User: Which surface does this binder cover? The target is a bacterial HMA domain-containing protein, and the binder is a 94-residue minibinder.

Target sequence: MFGNQKVTLQIEGMSCQHCVQTVTEALKSLAGVRSVKVDLSQDQAVVKFAAKQVEVSQMKDTVNQAGFQFVGSE

Starting binder: SEYESKEEILLMLADYVKEAKGANPELAKFFSDMANIVMKVSLKEFIYITRNKMMGLSKSNKIIVYHAFTNMIPDDPEDLKLAKKLLGEAVLSQ

The predicted pose of the binder on its target:
């Protein structure tokens, strides 16, 4: 089916806009990630991605390696 | 920003062209044409142009484009509402 997939990541530890920028850039560095929109008030990042190129598990690892806590996805 | 949103849309359109190429020439051409337009117009103009160009598609391809574009358009409530309204009208057209 046409269309990139969309996932909402629950991420703890983002306390400021610099943290938002760090998470955004880290996730965008993954091949296949097309869009990252962080909502700091909800501790969430909405990611649009090419499912054939990237898995949510890679997003989890990336968030954790950037210094934040991946709690879950939906 | 609107510029960043259009850049993201362009990346997704490029993905869709690759998915359609060889399998659905009508869609491949449609997504390619939209990719050539997206950076040249405002997001609202882009949605109107998309609606107008959808009218020339087969019924099944109109439905595919509707779902692809409503997933692709930014989650801004007004932009998403406009896209669903206009592209929905195109799907229901003859």
């Amino acid at each position: 089916m046409f269309g990139n997939q969309k996932v909402t990541l629950q991420i703890e530890g983002m306390s400021c806009q610099h943290c938002v920028q760090t998470v955004t850039e880290a996730l965008k560095s993954l091949a296949g990630v097309r869009s990252v929109k962080v909502d700091l008030s909800q501790d969430q990042a909405v990611v649009k991605f090419a499912a054939k190129q990237v898995e949510v598990s890679q997003m989890k690892d990336t968030v954790n390696q950037a210094g934040f806590q991946f709690v879950g996805s939906e | 920003s609107e510029y960043e949103s259009k850049e993201e849309i362009l990346l997704m359109l490029a993905d869709y062209v690759k998915e359609a190429k060889g399998a659905n020439p009508e869609l491949a051409k449609f997504f390619s044409d939209m990719a050539n337009i997206v950076m040249k117009v405002s997001l609202k103009e882009f949605i109107y142009i998309t609606r107008n160009k959808m009218m020339g598609l087969s019924k099944s391809n109109k439905i595919i484009v509707y779902h692809a574009f409503t997933n692709m358009i930014p989650d801004d409530p007004e932009d998403l509402k406009l896209a669903k309204k206009l592209l929905g009208e195109a799907v229901l057209s003859q």

Expert: It covers the target's N-terminal tail, including F2, G3 and N4, and an adjoining, positively charged strand surface bearing K6, R34, K37 and K48. Binder helices 1 and 4 supply most of the contacts. Nothing here is measured: the structures and all effects on binding are computed.

User: What's the binding outcome of swapping in A20I, I64T and I73A on the binder?

Expert: A predicted reduction, so the starting sequence remains the working design. Binder A20 and I64 pack against target F2, and the I73 backbone hydrogen-bonds to target K48. The variant has no reliable pose. Reshaping the pocket around F2 may hurt, but the swaps can't be separated.

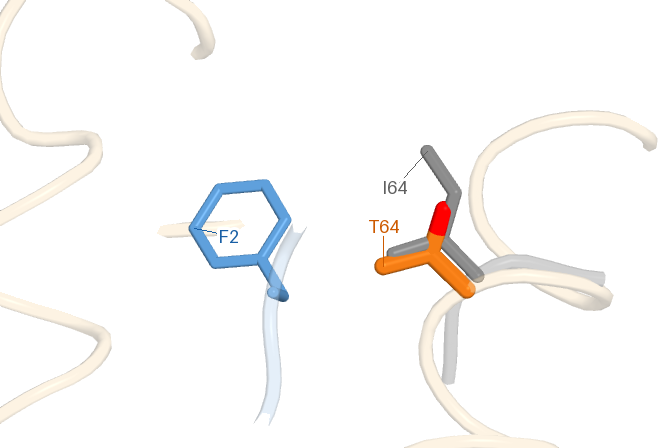
I64T beside target F2, overlaid on the earlier pose, with the old side chain gray, the new one orange and target residues blue. Dashes in these pictures mark polar contacts in a single prediction; some don't hold up in repeat predictions, and the text doesn't count them.

User: What's the verdict on E8L with E19F?

Expert: Unfavourable, with weaker predicted binding. On helix 1, E8 forms salt bridges with target K28 and K37 and a hydrogen bond with S35, while E19 rests on target F2. No convincing complex emerges. Removing acids from opposite a positive surface is a plausible cause.

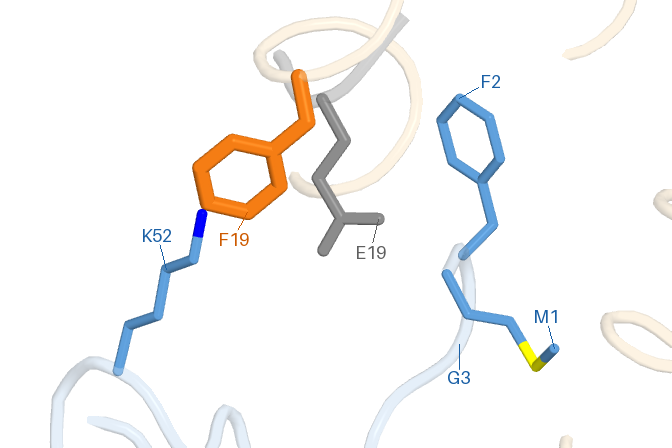
E19F overlaid on the earlier pose, with target M1, F2, G3 and K52.

User: Does N71H with M72W give the target a stronger partner than the working design?

Expert: No, a weaker one in the predictions. Both helix 4 residues hydrogen-bond through their backbones to target K48, and N71 also bonds to the backbone of target N4. The variant's placement is uncertain; the bulkier rings may crowd this close approach.

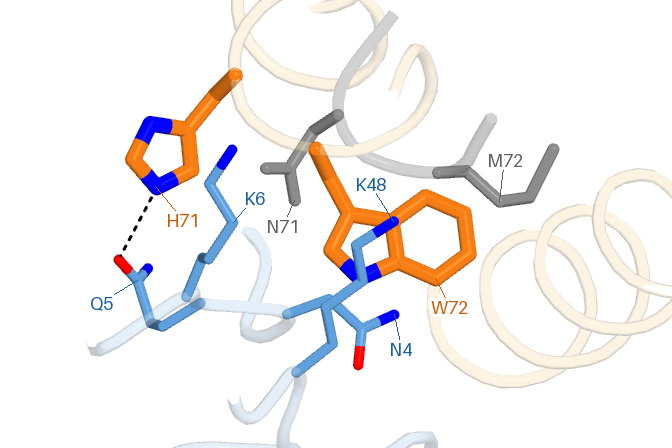
N71H and M72W with target N4, Q5, K6 and K48.

User: Sort Y16D into one of three bins: stronger binder, weaker binder, or no change.

Expert: Stronger binder, as modelled, and it becomes the working design. Y16 on helix 1 lies against target G3. Aspartate instead hydrogen-bonds to the G3 backbone and packs on target F2, and binder E4 gains a salt bridge with target K37. A short hydrogen-bond acceptor seems to suit the tail's exposed backbone.

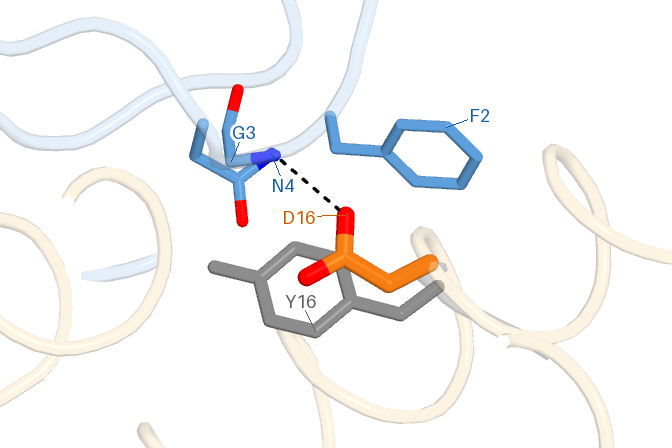
Y16D with target F2, G3 and N4.

User: True or false: L10R, I63A and H67K together would boost the binder's affinity.

Expert: True, predicted affinity goes up, and all three carry forward. None of these positions, on helices 1 and 4, touches the target consistently before or after, and the bridge from binder E4 to target K37 disappears. The contacts don't explain the gain.

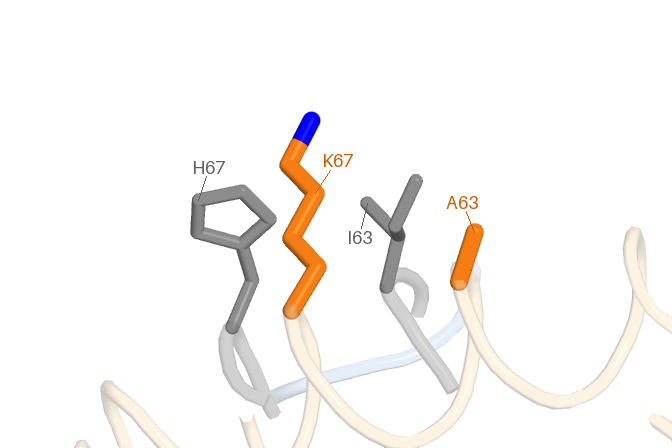
H67K and I63A, with no target residue close enough to draw.

User: What's the binding outcome of E8K, D15N and A20I?

Expert: A large predicted reduction, with no dependable pose. In the working design, E8 pairs with target K37, D15 pairs with target R34 and hydrogen-bonds to N4, and A20 touches target F2. Reversing one charge and erasing another probably hurts, though A20I may contribute too.

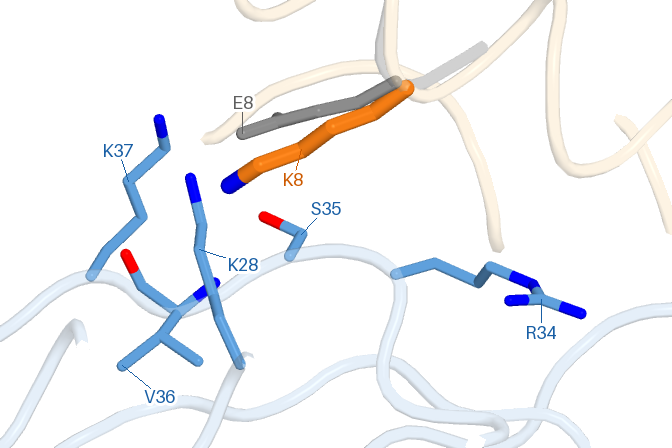
E8K overlaid on the earlier pose, with target K28, R34, S35, V36 and K37.

User: What's the verdict on M12T with D15E?

Expert: Very unfavourable, with much weaker predicted binding and no settled arrangement. M12 on helix 1 lies across target N4, R34 and K48, a span threonine may be too short to cover. Glutamate keeps D15's charge but could overshoot target N4 and R34. Either swap might be responsible.

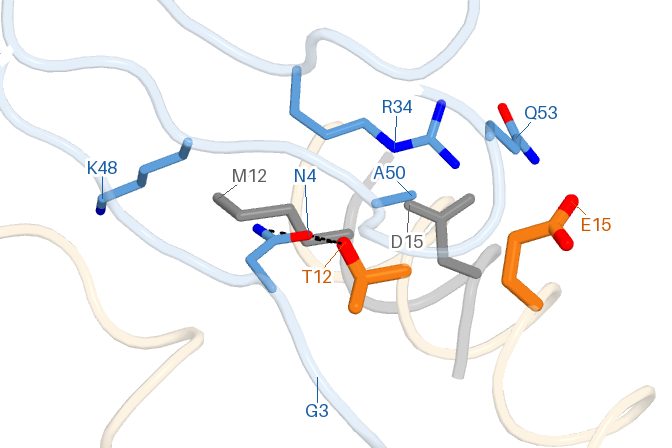
M12T and D15E with target G3, N4, R34, K48, A50 and Q53.

User: Does D15Y give the target a stronger partner?

Expert: No, a far weaker one is expected, and the variant finds no clear position. Tyrosine is bulky and cannot reproduce aspartate's salt bridge with target R34. This lone swap suggests that a compact acid matters here.

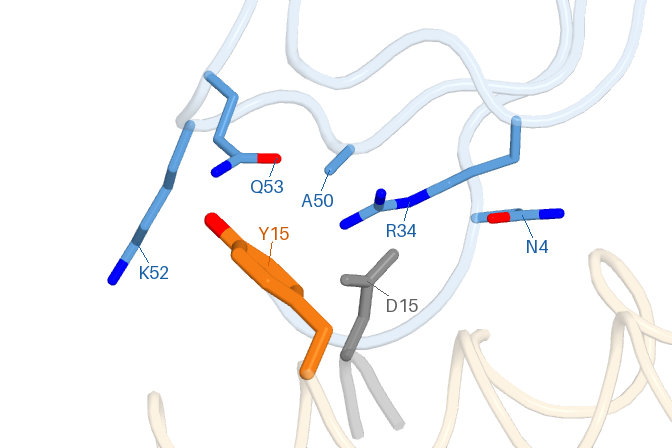
D15Y with target N4, R34, A50, K52 and Q53.

User: Which bin for S5K, M12I and M72I: stronger, weaker or no change?

Expert: Much weaker binder, by prediction. Binder position 5 stays clear of the target. I12 keeps target N4 and R34 but trades K48 for G3, and position 72 shifts from grazing K48 to packing on G3. Binder E8 gains a bridge to target K48 and binder A68 meets target F2, but I73 loses its backbone bond to K48. The branched side chains may unsettle the fit there.

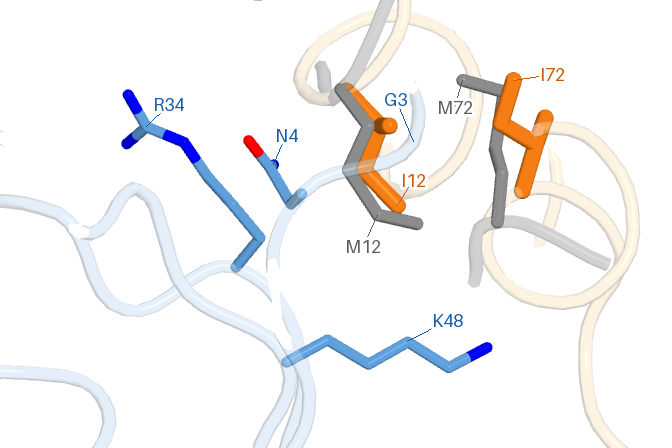
M12I and M72I with target G3, N4, R34 and K48.

User: True or false: D16N with L27Q would boost affinity.

Expert: False; predicted affinity drops sharply. N16 still touches target F2 but loses the hydrogen bond to the G3 backbone. On helix 2, L27 packs against F2, whereas polar glutamine only brushes it. Binder E19 gains packing on target K52, but the grip on the tail appears looser.

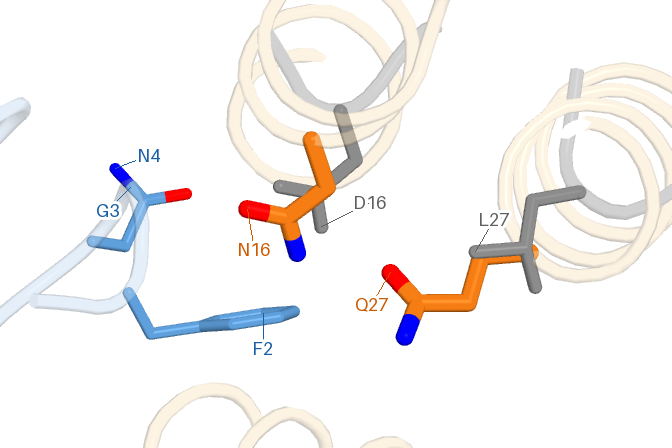
D16N and L27Q with target F2, G3 and N4.

User: What's the binding outcome of L11Q, D15E and I73V?

Expert: A large predicted reduction, with no trustworthy pose. Binder L11 skims target R34, D15 holds R34 and N4, and the I73 backbone bonds to target K48. D15E again accompanies a steep fall, hinting that length matters as well as charge, though it isn't isolated.

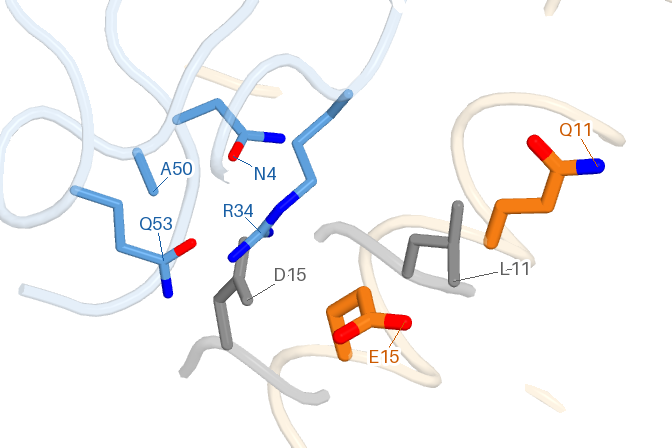
D15E and L11Q with target N4, R34, A50 and Q53.

User: What's the verdict on E19D?

Expert: Unfavourable: modelled binding weakens. E19 packs on target M1 and F2 and forms a salt bridge with K52. Aspartate keeps F2 and the bridge, and packs on K52, but loses M1. Glutamate's extra reach probably helps it cover the tail's tip.

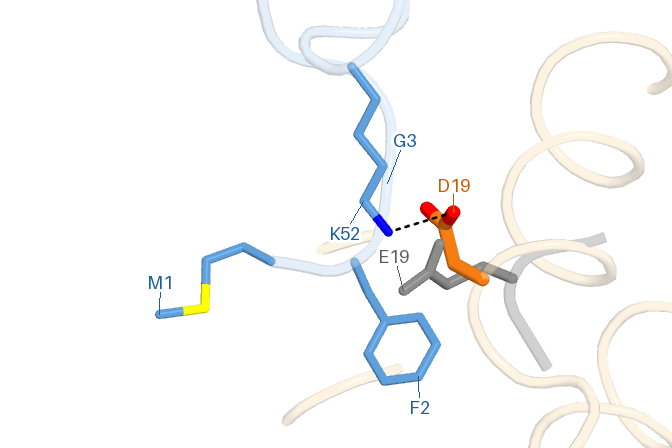
E19D with target M1, F2, G3 and K52.

User: Does R10L with L92A give the target a stronger partner?

Expert: No, a roughly equivalent one is predicted, so the working design stands. Neither position, on helices 1 and 5, has a lasting target contact with either side chain. This suggests R10 isn't essential to the earlier gain.

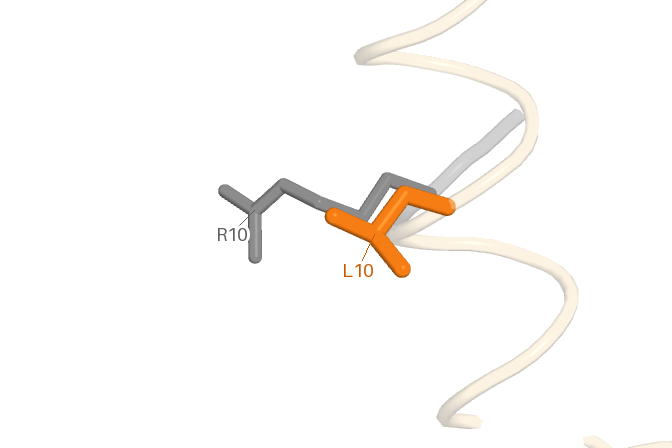
R10L, with no target residue close enough to draw.

User: Sort D16Y, N71D and L92K, taken together: stronger, weaker or no change?

Expert: Much weaker in the predictions, without a credible pose. Restoring tyrosine removes the aspartate that bonds to target G3. N71D removes an amide donor that may be what binds the target N4 backbone. Binder L92 is outside the interface, making the other swaps likelier causes.

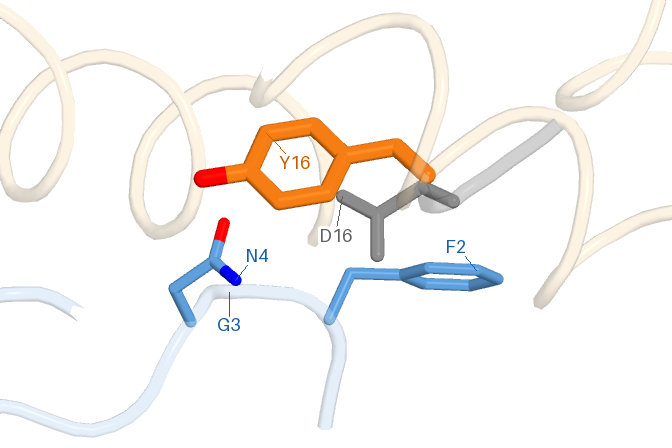
D16Y with target F2, G3 and N4.

User: True or false: I49L with L92A would boost affinity.

Expert: False; predicted affinity stays about level, and neither swap is kept. These positions on helices 3 and 5 make no regular contact with the target before or after, which fits the lack of effect.

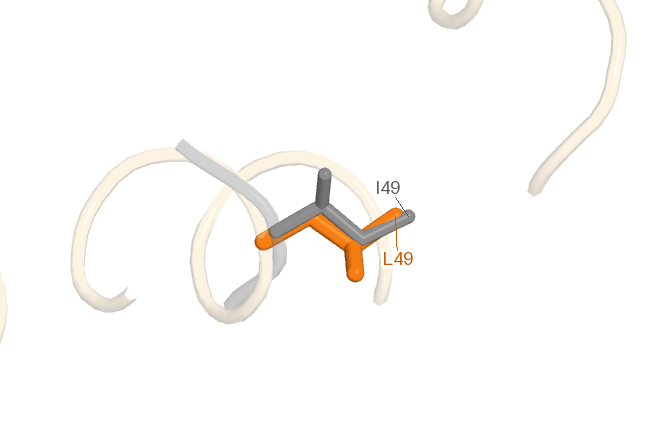
I49L, with no target residue close enough to draw.

User: What's the binding outcome of A20I alone?

Expert: A large predicted reduction, with no reliable placement. Binder A20 sits against target F2, and isoleucine probably takes space the ring needs. The swap could also account for the losses in both earlier variants containing it.

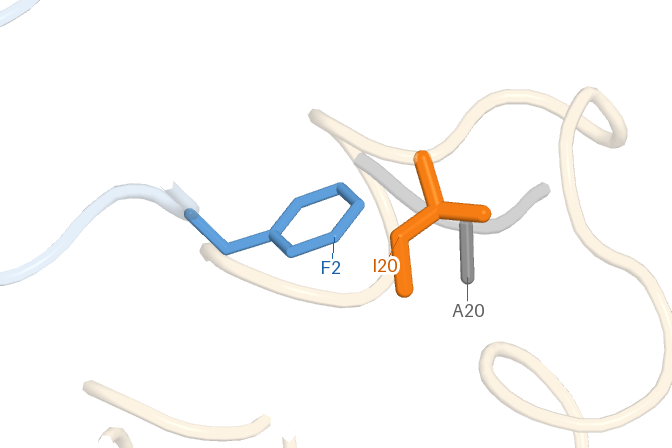
A20I with target F2.

User: What's the verdict on A68D?

Expert: Strongly unfavourable, with far weaker predicted binding and no well-defined complex. A68 on helix 4 lightly touches target G3. Aspartate probably forces bulk and charge into a tight spot, so acids don't suit every position facing this positive surface.

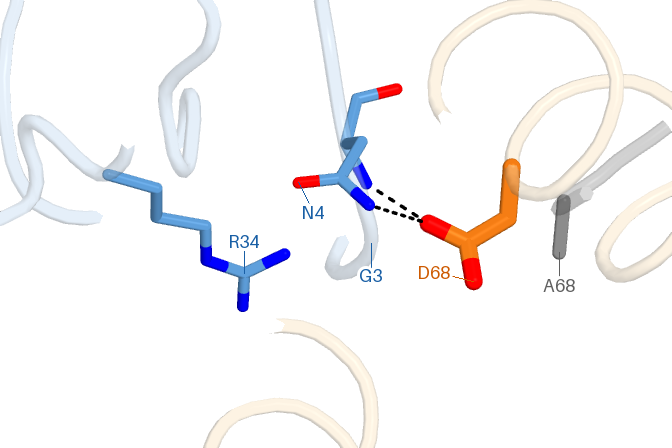
A68D with target G3, N4 and R34.

User: Do E19Y, P74Y and D75E give the target a stronger partner?

Expert: No, a weaker one is predicted. Y19 hydrogen-bonds to the target M1 backbone and packs on F2, G3 and K52, but gives up the K52 salt bridge. In the binder's loop, position 74 loses its faint contact with target K48, and position 75 switches its bridge from target K6 to K48. Binder D15 and M72 gain packing around target N4, yet N71 and I73 lose their backbone bonds to K48. The added packing apparently doesn't repay the lost polar contacts.

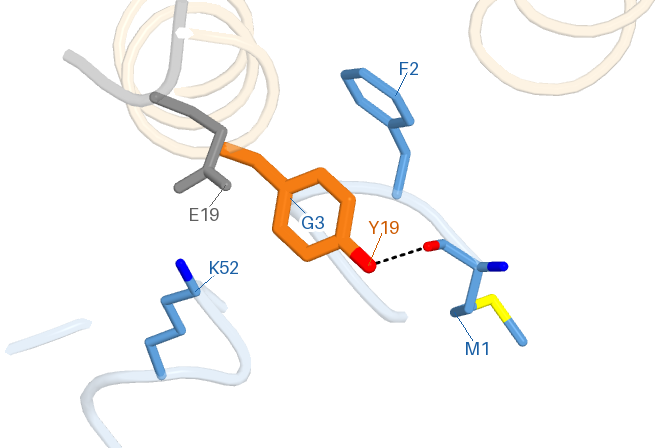
E19Y with target M1, F2, G3 and K52.

User: Which bin for A35Y with T50S: stronger, weaker or no change?

Expert: Stronger binder, as computed, and both swaps join the working design. These positions on helices 2 and 3 have no steady hold on the target before or after. Elsewhere, binder L11 now packs on target R34, A68 on target F2, and N71 on target K6. The effect may be indirect, through the binder's own packing, and neither swap can be credited alone.

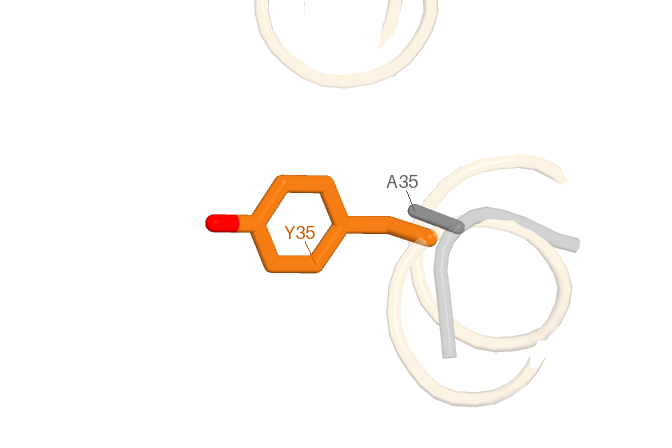
A35Y, with no target residue close enough to draw.

User: Which design is best overall?

Expert: The one carrying L10R, Y16D, A35Y, T50S, I63A and H67K. It is predicted to bind far better than the start, with a confidently modelled interface.

Final binder: SEYESKEEIRLMLADDVKEAKGANPELAKFFSDMYNIVMKVSLKEFIYISRNKMMGLSKSNKAIVYKAFTNMIPDDPEDLKLAKKLLGEAVLSQ

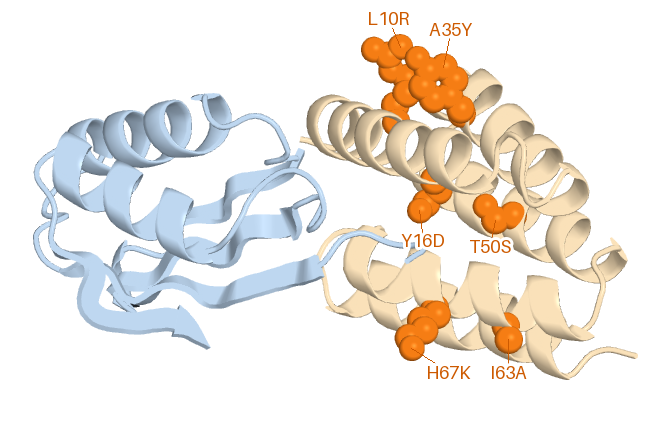
The whole final complex, with the target pale blue, the binder pale orange and side chains that differ from the start as orange spheres.

User: What does this target want from a binder?

Expert: The predictions favour a snug nonpolar pocket for target F2, lined by binder L27, F31 and I64, with small alanines at 20 and 68. Along helix 1 they favour well-placed acids: E8 for target S35 and K37, D15 for N4 and R34, D16 for the G3 backbone, and the longer E19 for M1 and K52.

They also favour keeping flexible binder M12 across target N4, R34 and K48, the N71 and I73 backbone bonds to K48, and D75 beside target K6 and K48, although that evidence comes from combined swaps. The clearest things to avoid are bulk at binder position 20, aspartate at 68, tyrosine in place of the acid at 15 or 16, and a shortened side chain at 19.